# Side-chain changes in a minibinder for carbon monoxide dehydrogenase

The target is a carbon monoxide dehydrogenase from unclassified Acidobacteriota, and the chain shown may be a single domain of it. Its binding site is a largely hydrophobic surface formed by helices, strands and loops, with some polar side chains among them.

Target sequence: MRIEGQFEFEGISSEAVWDFLTDANRIAQCLPGCEKLEKTGEGTYEMQMKIGVGAISGSFSGGIRLHNLQPISQYEMTVNGTGAPGFVKGEGKVQLSPKDSGTLLQYSGDVSAGGAIASVGQRMIGGAARMVIDQFFKCVAGKL

The binder has 64 residues and meets this site with two helices.

Starting binder: SPPISYFALLFLQVFFSLSILLKAYKKTGGNEEKAEKAFKKAMKKIYDFFEKNEDEFIKKFLKQ

Co-folded model of the target and the binder:
């Protein structure tokens, strides 16, 4: 399944966007449920996420590998994860470029899922992913 | 370097949301339109709760 999209940061420089996205204090303001991140090797990390809000609860663990980093410009990643819905694997790329007086962020990637979540159509999985990603970037823009 | 990994957490948060999507899908008997509405409602509750408790969540994350 292919996921792609973009977000425009009006009047905000690529450096400011990059600095926010790489500052733990600031980025945590836009990542509900993130509890733990541990470096497990060069460019590799493991993470735990847990949320409990009334009857809504969930937990998830996963791995991330970052590569081909070009500061203030782009990076590539691979992710994998397991939890109650099953398992997922993905590859992705994020690019920042100047646009008008601001910054254009473009993201793209391929995601595959198995286990229980595979019974849910790819359109629904893609829609959920785009909603979460858009909410994150709206949060970031509101904090810049 | 270590700071860049924090952004990648976004993609793992997406995976977390899939557990909520699956619950909505099962609850609605596989009806995609109803499942999408239930999923969006659940995610809105999570976002609203996080906004009200933001400082507590940030402290937990930074204490690692």
């Amino acid at each position: 399944m292919r996921i792609e999209g973009q977000f425009e940061f009006e009047g905000i420089s690529s450096e400011a966007v990059w600095d926010f996205l790489t500052d733990a204090n600031r980025i945590a303001q836009c990542l509900p449920g993130c509890e733990k991140l541990e470096k497990t090797g060069e460019g590799t990390y493991e993470m735990q996420m847990k949320i409990g809000v009334g009857a809504i609860s969930g937990s998830f663990s996963g791995g991330i590998r970052l590569h081909n980093l070009q500061p203030i410009s782009q990076y590539e990643m691979t992710v994998n994860g397991t939890g109650a819905p099953g398992f997922v694997k993905g590859e992705g790329k994020v690019q920042l470029s100047p646009k008008d007086s601001g910054t254009l962020l473009q993201y793209s990637g391929d995601v595959s899922a198995g286990g229980a979540i595979a019974s849910v159509g790819q359109r629904m999985i893609g829609g959920a992913a785009r909603m979460v990603i858009d909410q994150f970037f709206k949060c970031v823009a509101g904090k810049l | 370097s270590p700071p860049i990994s924090y952004f990648a957490l976004l993609f793992l948060q997406v995976f977390f949301s899939l557990s909520i999507l699956l619950k909505a899908y099962k609850k609605t008997g596989g009806n995609e339109e109803k499942a999408e509405k239930a999923f969006k409602k659940a995610m809105k509750k999570i976002y609203d709760f996080f906004e009200k408790n933001e400082d507590e969540f940030i402290k937990k994350f930074l204490k690692q």

None of these binders has been made or tested, so all structures and binding effects are computed predictions. Each variant changes the binder and is compared with the parent sequence, meaning the best design up to that point.

## Variant 1

With Leu22Ala, is binding to the target tightened or loosened?

Seemingly neither, according to the prediction. Leu22, in the binder's first helix, touches target Pro85, Ala116 and Ile117, whereas alanine reaches only Ile117. Either the lost contacts matter little, or new ones, such as binder Phe11 against target Val79, compensate. The parent sequence keeps leucine.

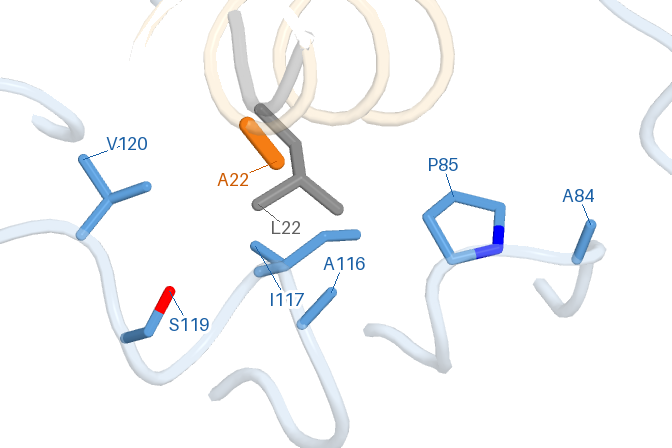
Leu22Ala near target Pro85, Ala116 and Ile117, with the old side chain gray, the new one orange and target residues blue. Each close-up shows one of several predicted models, with close polar atoms joined by dashes; the description keeps to bonds found in a majority of the models.

## Variant 2

If we introduce Pro3Ala/Val14Ile/Phe50Leu, should we expect the binder to improve?

No, expect a large decline. In the first helix, position 3 shifts from target Thr22 to Trp18 and Tyr75, while the bulkier Ile14 keeps target Ala129 but loses Val132 and Ile133. In the second, Leu50 keeps target Pro32 but loses Gln29 and Leu31. Poorer packing is a plausible cause, though no single change can be blamed. All are discarded.

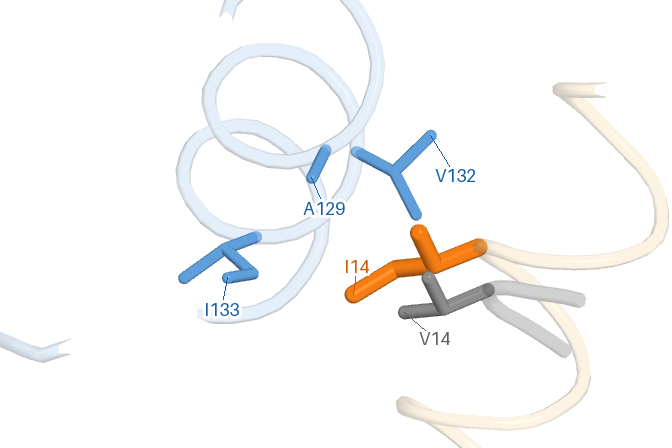
Val14Ile beside target Ala129, Val132 and Ile133.

## Variant 3

Tighter or looser binding after Pro2Asn?

Neither, really, in the prediction. Pro2, in the binder's opening loop, only grazes target Tyr45. Asn2 forms a backbone hydrogen bond to that residue, but such a bond may gain little over bonding to water. Proline stays.

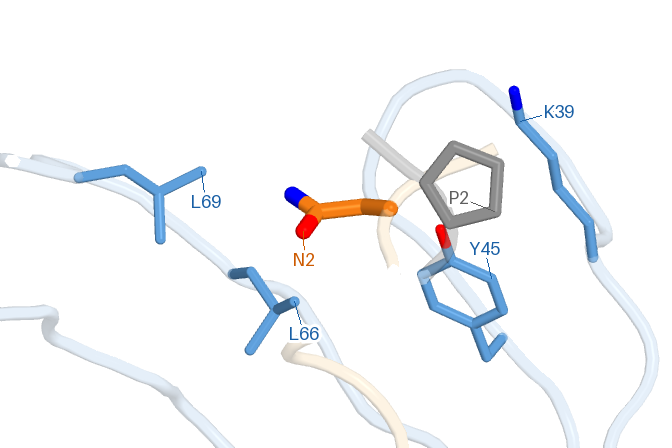
Pro2Asn near target Lys39, Tyr45 and Leu66.

## Variant 4

After Leu10Met, how well does this binder bind?

Probably about as well as before, as modelled. Leucine and methionine both rest against target Ile133 and Phe136 from the first helix. They are similar in size and hydrophobicity, which likely lets either serve. The change is not kept.

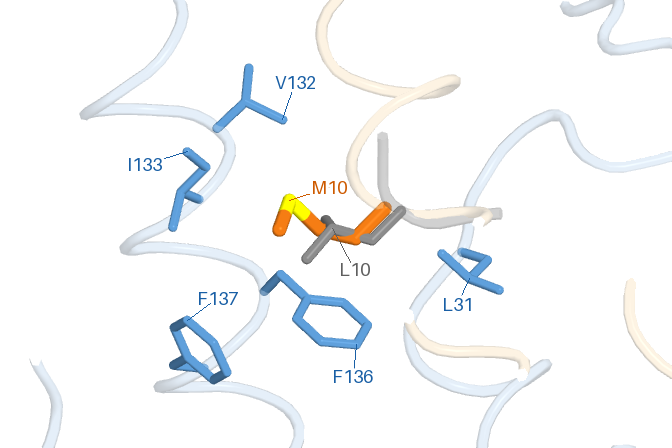
Leu10Met among target Ile133, Phe136 and Phe137.

## Variant 5

With Leu12Ala, is binding to the target tightened or loosened?

Tightened, by the look of the prediction. Leu12, in the first helix, meets target strand residues Met47, Phe60, Gly62 and Ile64. Alanine sits against Met47, Met49 and Phe60, and binder Phe15 now reaches target Val111. Leucine may crowd this spot, while a methyl group lets the helix settle against the strands. Leu12Ala joins the parent sequence.

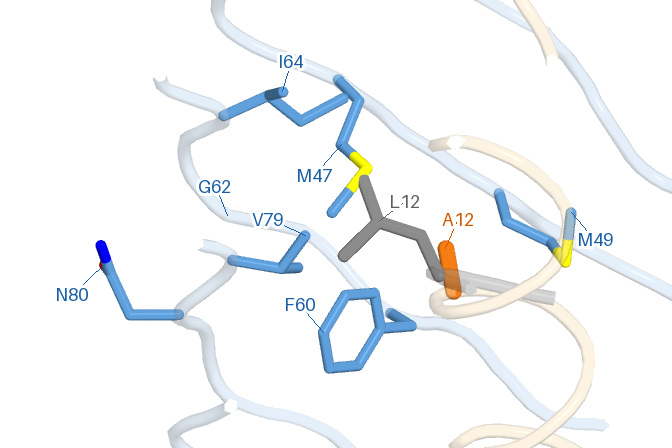
Leu12Ala facing target Met47, Met49, Phe60 and Ile64.

## Variant 6

If we introduce Leu10Val, should we expect the binder to improve?

No, expect no meaningful change. Valine is shorter than leucine but still touches target Ile133 and Phe136. Together with the methionine result, this suggests that the patch accepts several hydrophobic shapes. The parent sequence retains Leu10.

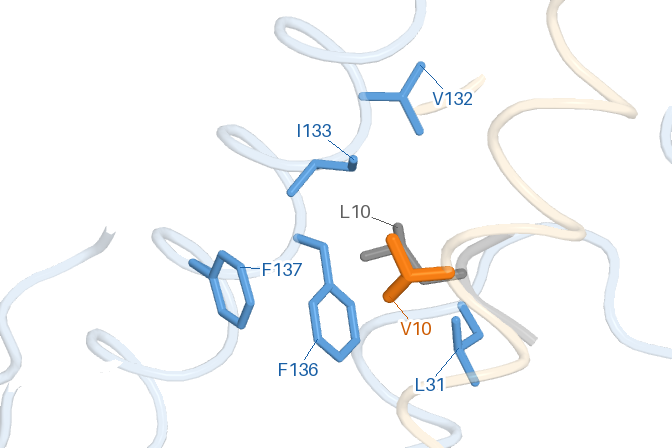
Leu10Val among target Leu31, Ile133 and Phe136.

## Variant 7

Tighter or looser binding after Leu22Met/Tyr47Met/Leu62Ala?

Much looser, the prediction says. Met22 adds target Pro85 and Val120 to leucine's contacts, but the second helix gives ground. Met47 keeps target Pro32 while losing Gln135, and Ala62 merely brushes target Asn25, where leucine covers both Ala24 and Asn25. These losses may outweigh the gain, although the effects are not separated. The parent sequence stands.

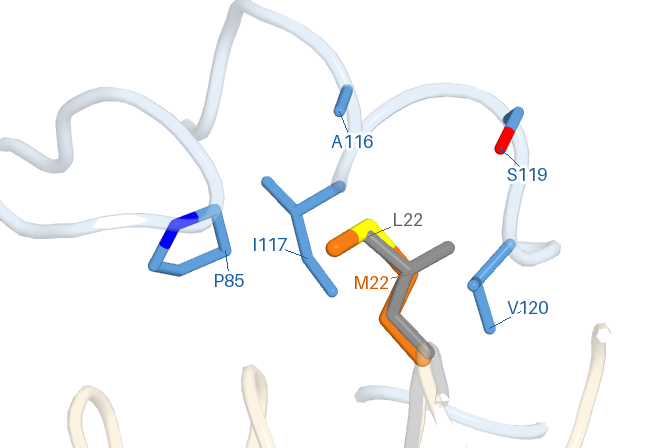
Leu22Met near target Pro85, Ala116, Ile117 and Val120.

## Variant 8

After Leu18Glu/Lys26Leu/Tyr47His, how well does this binder bind?

It is predicted to bind far less well than before. Glu18, in the first helix, inherits leucine's neighbors, target Ile117 and Ile125, and placing a charge against such oily side chains is usually costly. Position 26 also loses its faint touch on target Ala116, and His47 keeps target Gln135 but loses Pro32, so glutamate is only a suspect. None is kept.

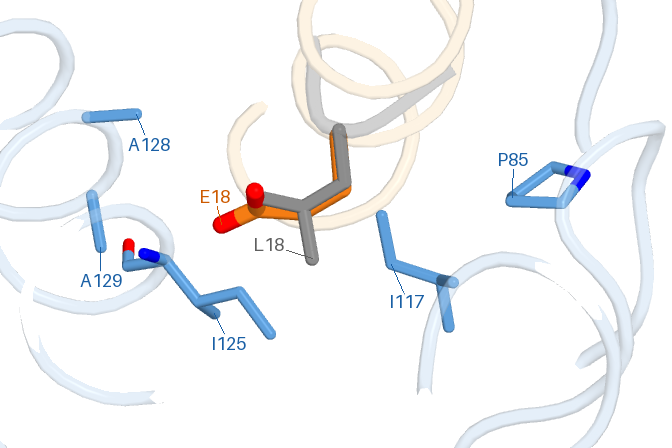
Leu18Glu beside target Ile117 and Ile125.

## Variant 9

With Phe16Met, is binding to the target tightened or loosened?

Tightened, going by the model. Phe16, in the first helix, lies against target Ile51, Ser57 and Gly58. Methionine gives up Ser57 but adds Met49, Lys50 and Ser59, while binder Ile20 gains target Ser57 and Gly58. A flexible chain seems to follow these strands better than a rigid ring. Phe16Met is carried forward.

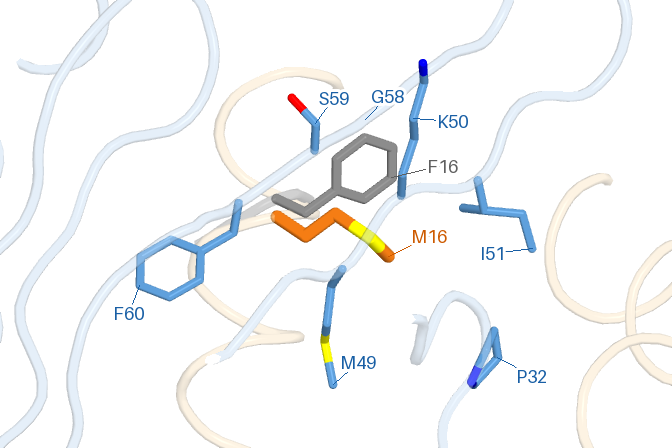
Phe16Met against target Met49, Lys50, Ile51, Gly58 and Ser59.

## Variant 10

If we introduce Gln13Ile/Leu21Ile/Lys23Ile, should we expect the binder to improve?

No, expect a steep decline. This variant cannot be placed reliably on the target, so its contacts are unknown. In the parent sequence, Gln13 hydrogen-bonds to the backbone of target Pro32, Leu21 touches target Val120 and Met124, and Lys23 has no lasting partner. Isoleucine's side chain cannot make that bond, and its branching near the backbone may strain the first helix, but the cause is uncertain. All three changes are dropped.

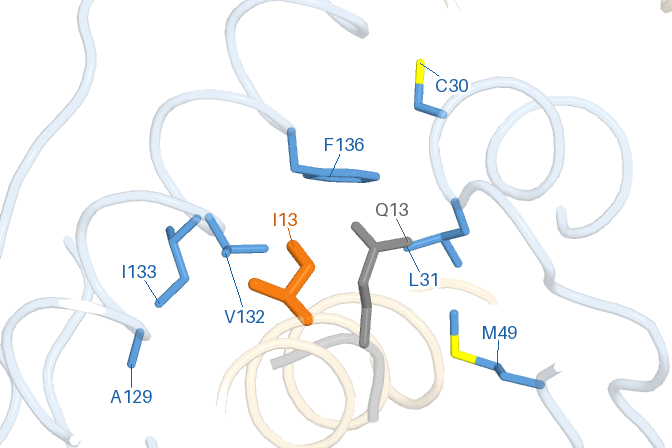
Gln13Ile with target Leu31, Met49 and Val132.

## Variant 11

Tighter or looser binding after Tyr47Phe?

Looser, as computed. Phenylalanine lacks only tyrosine's hydroxyl and still contacts target Pro32 and Gln135. Elsewhere, binder Leu22 loses target Ile117, while binder Lys60 gains a salt bridge to target Glu35. The hydroxyl may suit the polar surroundings of Gln135, but the local contacts do not explain the result. Tyr47 stays.

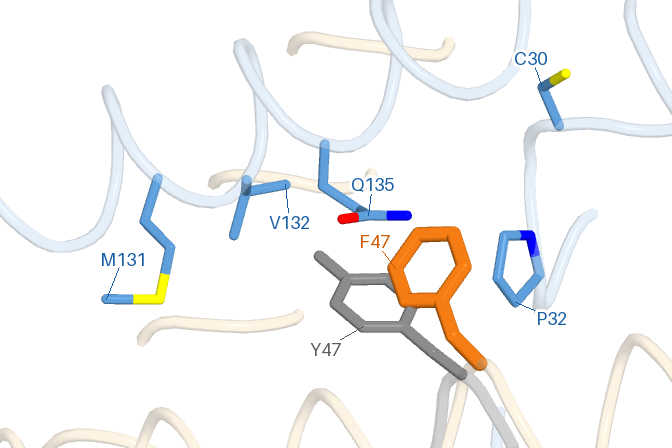
Tyr47Phe beside target Pro32 and Gln135.

## Variant 12

After Pro3Ala/Ala8Tyr/Glu54Lys, how well does this binder bind?

Probably better than before, the prediction indicates. In the first helix, Ala8 touches target Ile64 and Met77, whereas tyrosine spans Leu37, Ile64 and Leu66. Ala3 keeps proline's contact with target Thr22. In the second helix, Lys54 trades a salt bridge with target Lys143 for a nearby like charge, while binder Lys60 pairs with target Glu35. Wider hydrophobic coverage may offset the repulsion, but no change earns the credit alone. All three enter the parent sequence.

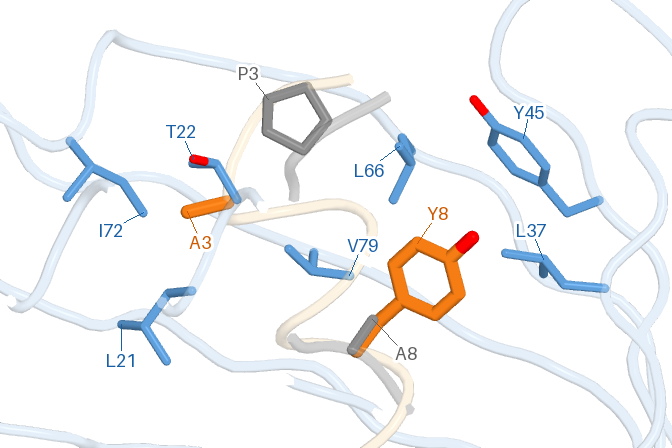
Ala8Tyr and Pro3Ala near target Thr22, Leu37 and Leu66.

## Variant 13

With Tyr8Met, is binding to the target tightened or loosened?

Seemingly neither, as modelled. Methionine preserves tyrosine's contacts with target Leu37, Ile64 and Leu66 and adds Tyr45 and Met77. The patch apparently does not require an aromatic ring, and extra contacts need not bring a benefit. Tyr8 remains.

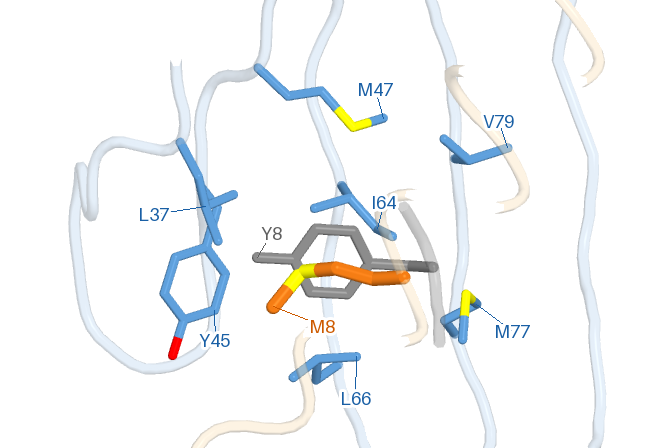
Tyr8Met among target Leu37, Tyr45, Ile64, Leu66 and Met77.

## Variant 14

If we introduce Tyr6Ile/Leu9Thr/Ala42Asn, should we expect the binder to improve?

No, a large decline is expected. In the first helix, Tyr6 covers target Thr22, Ala24, Ile27 and Leu37, but isoleucine meets Leu21 and Tyr75 instead. The smaller, more polar Thr9 keeps target Leu31 and exchanges Leu37 and Met47 for Phe136. Position 42, in the second helix, still touches target Ile56. The changes together may unseat the start of the first helix, and none is retained.

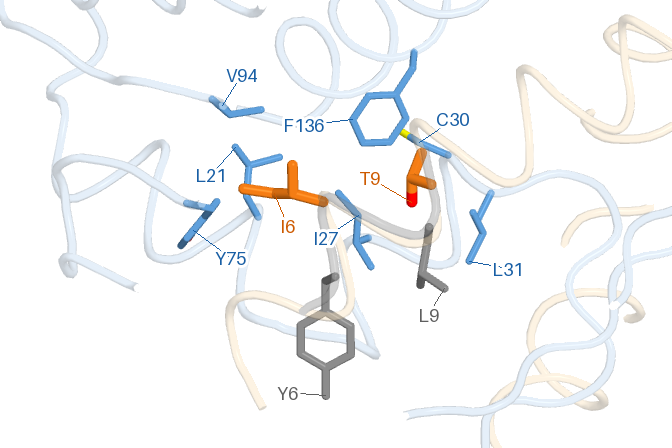
Tyr6Ile and Leu9Thr near target Leu21, Leu31, Tyr75 and Phe136.

## Variant 15

Tighter or looser binding after Ile4Tyr/Phe15Asp/Phe50His?

Looser, by prediction. Tyr4 reaches target Leu66 and Leu69, where isoleucine only skims Leu66. Asp15, however, loses target Val111 and sets a charge against Phe60 and Val88. His50 hydrogen-bonds to the backbone of target Ala28 and Gln29 but loses Leu31 and Ile51. The new bonds probably fail to repay the combined loss of hydrophobic packing. The parent sequence is unchanged.

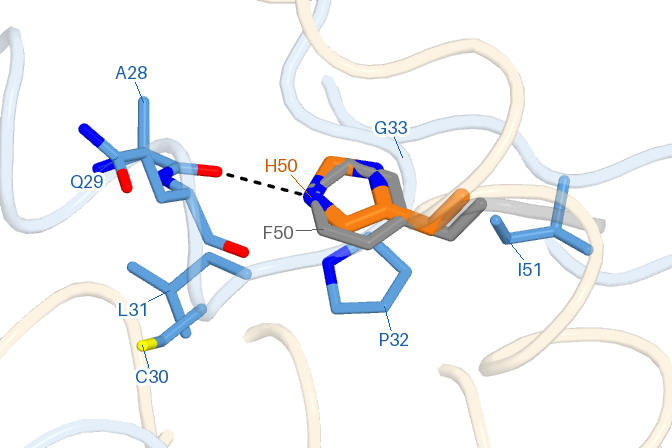
Phe50His beside target Ala28, Gln29 and Pro32.

## Variant 16

After Phe50Leu, how well does this binder bind?

Probably less well than before, as computed. Phenylalanine bridges target Gln29, Leu31, Pro32 and Ile51, while leucine reaches only Cys30 and Pro32. Nearby, binder Tyr47 loses target Pro32 and binder Phe49 loses target Ile51. The broad ring appears to support this whole cluster, and its removal may also contribute to the decline in variant 2. Phe50 stays.

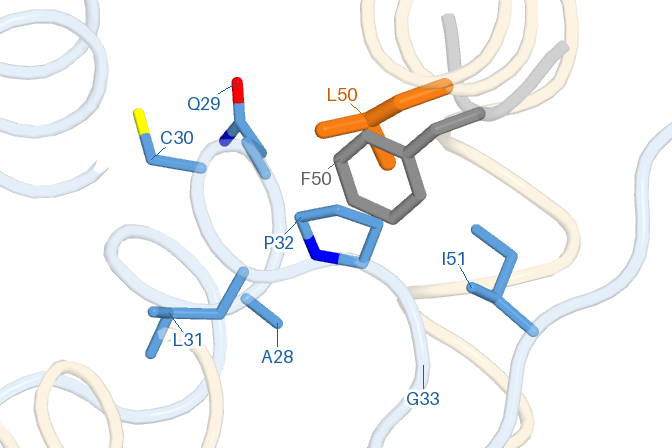
Phe50Leu near target Cys30, Leu31, Pro32 and Ile51.

## Variant 17

With Ala12Leu/Leu18Ile/Leu22Met, is binding to the target tightened or loosened?

Loosened, to judge from the prediction. Leu12 adds target Ile64 and Val79, Ile18 keeps target Ile117 and Ile125, and Met22 adds target Pro85 and Val120. Yet binder Ser19 and Tyr25 lose their hydrogen bonds to the target backbone at Ser59 and Ser119. Renewed crowding at position 12 would agree with variant 5, though the other changes may contribute. None is adopted.

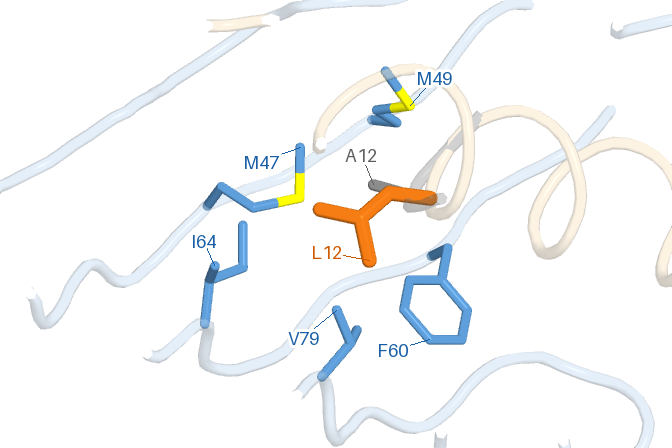
Ala12Leu facing target Met47, Met49, Phe60, Ile64 and Val79.

## The final design and what the target wants

The best design is variant 12, which carries Pro3Ala/Ala8Tyr/Leu12Ala/Phe16Met/Glu54Lys relative to the start. It is predicted to bind far better than the starting binder, and its interface is modelled with confidence.

Final binder: SPAISYFYLLFAQVFMSLSILLKAYKKTGGNEEKAEKAFKKAMKKIYDFFEKNKDEFIKKFLKQ

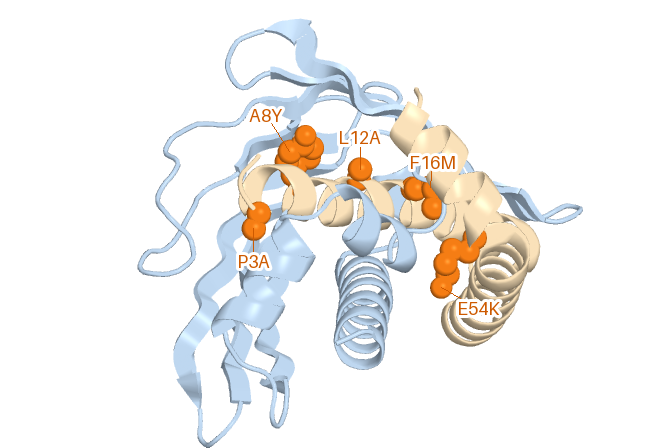
The final complex, with the target pale blue, the binder pale orange and side chains that differ from the start as orange spheres.

The predictions favor a hydrophobic first helix whose side chains fit the target's strands. The clearest preferences are a small alanine at binder position 12 and a flexible methionine at 16. Other positions are more forgiving: 8 takes tyrosine or methionine, 10 takes leucine, methionine or valine, and 22 takes leucine or alanine. On the second helix, the predictions favor Tyr47, with its hydroxyl, and Phe50, with its full ring, around target Pro32.

Evidence from grouped changes is less certain, but it supports keeping binder Tyr6, Leu9, Val14, Phe15 and Leu18 for packing, and Gln13 for its bond to the target backbone. The predictions argue against leucine at binder positions 12 and 50 and, more tentatively, against acidic side chains at 15 and 18, where the target offers hydrophobic partners.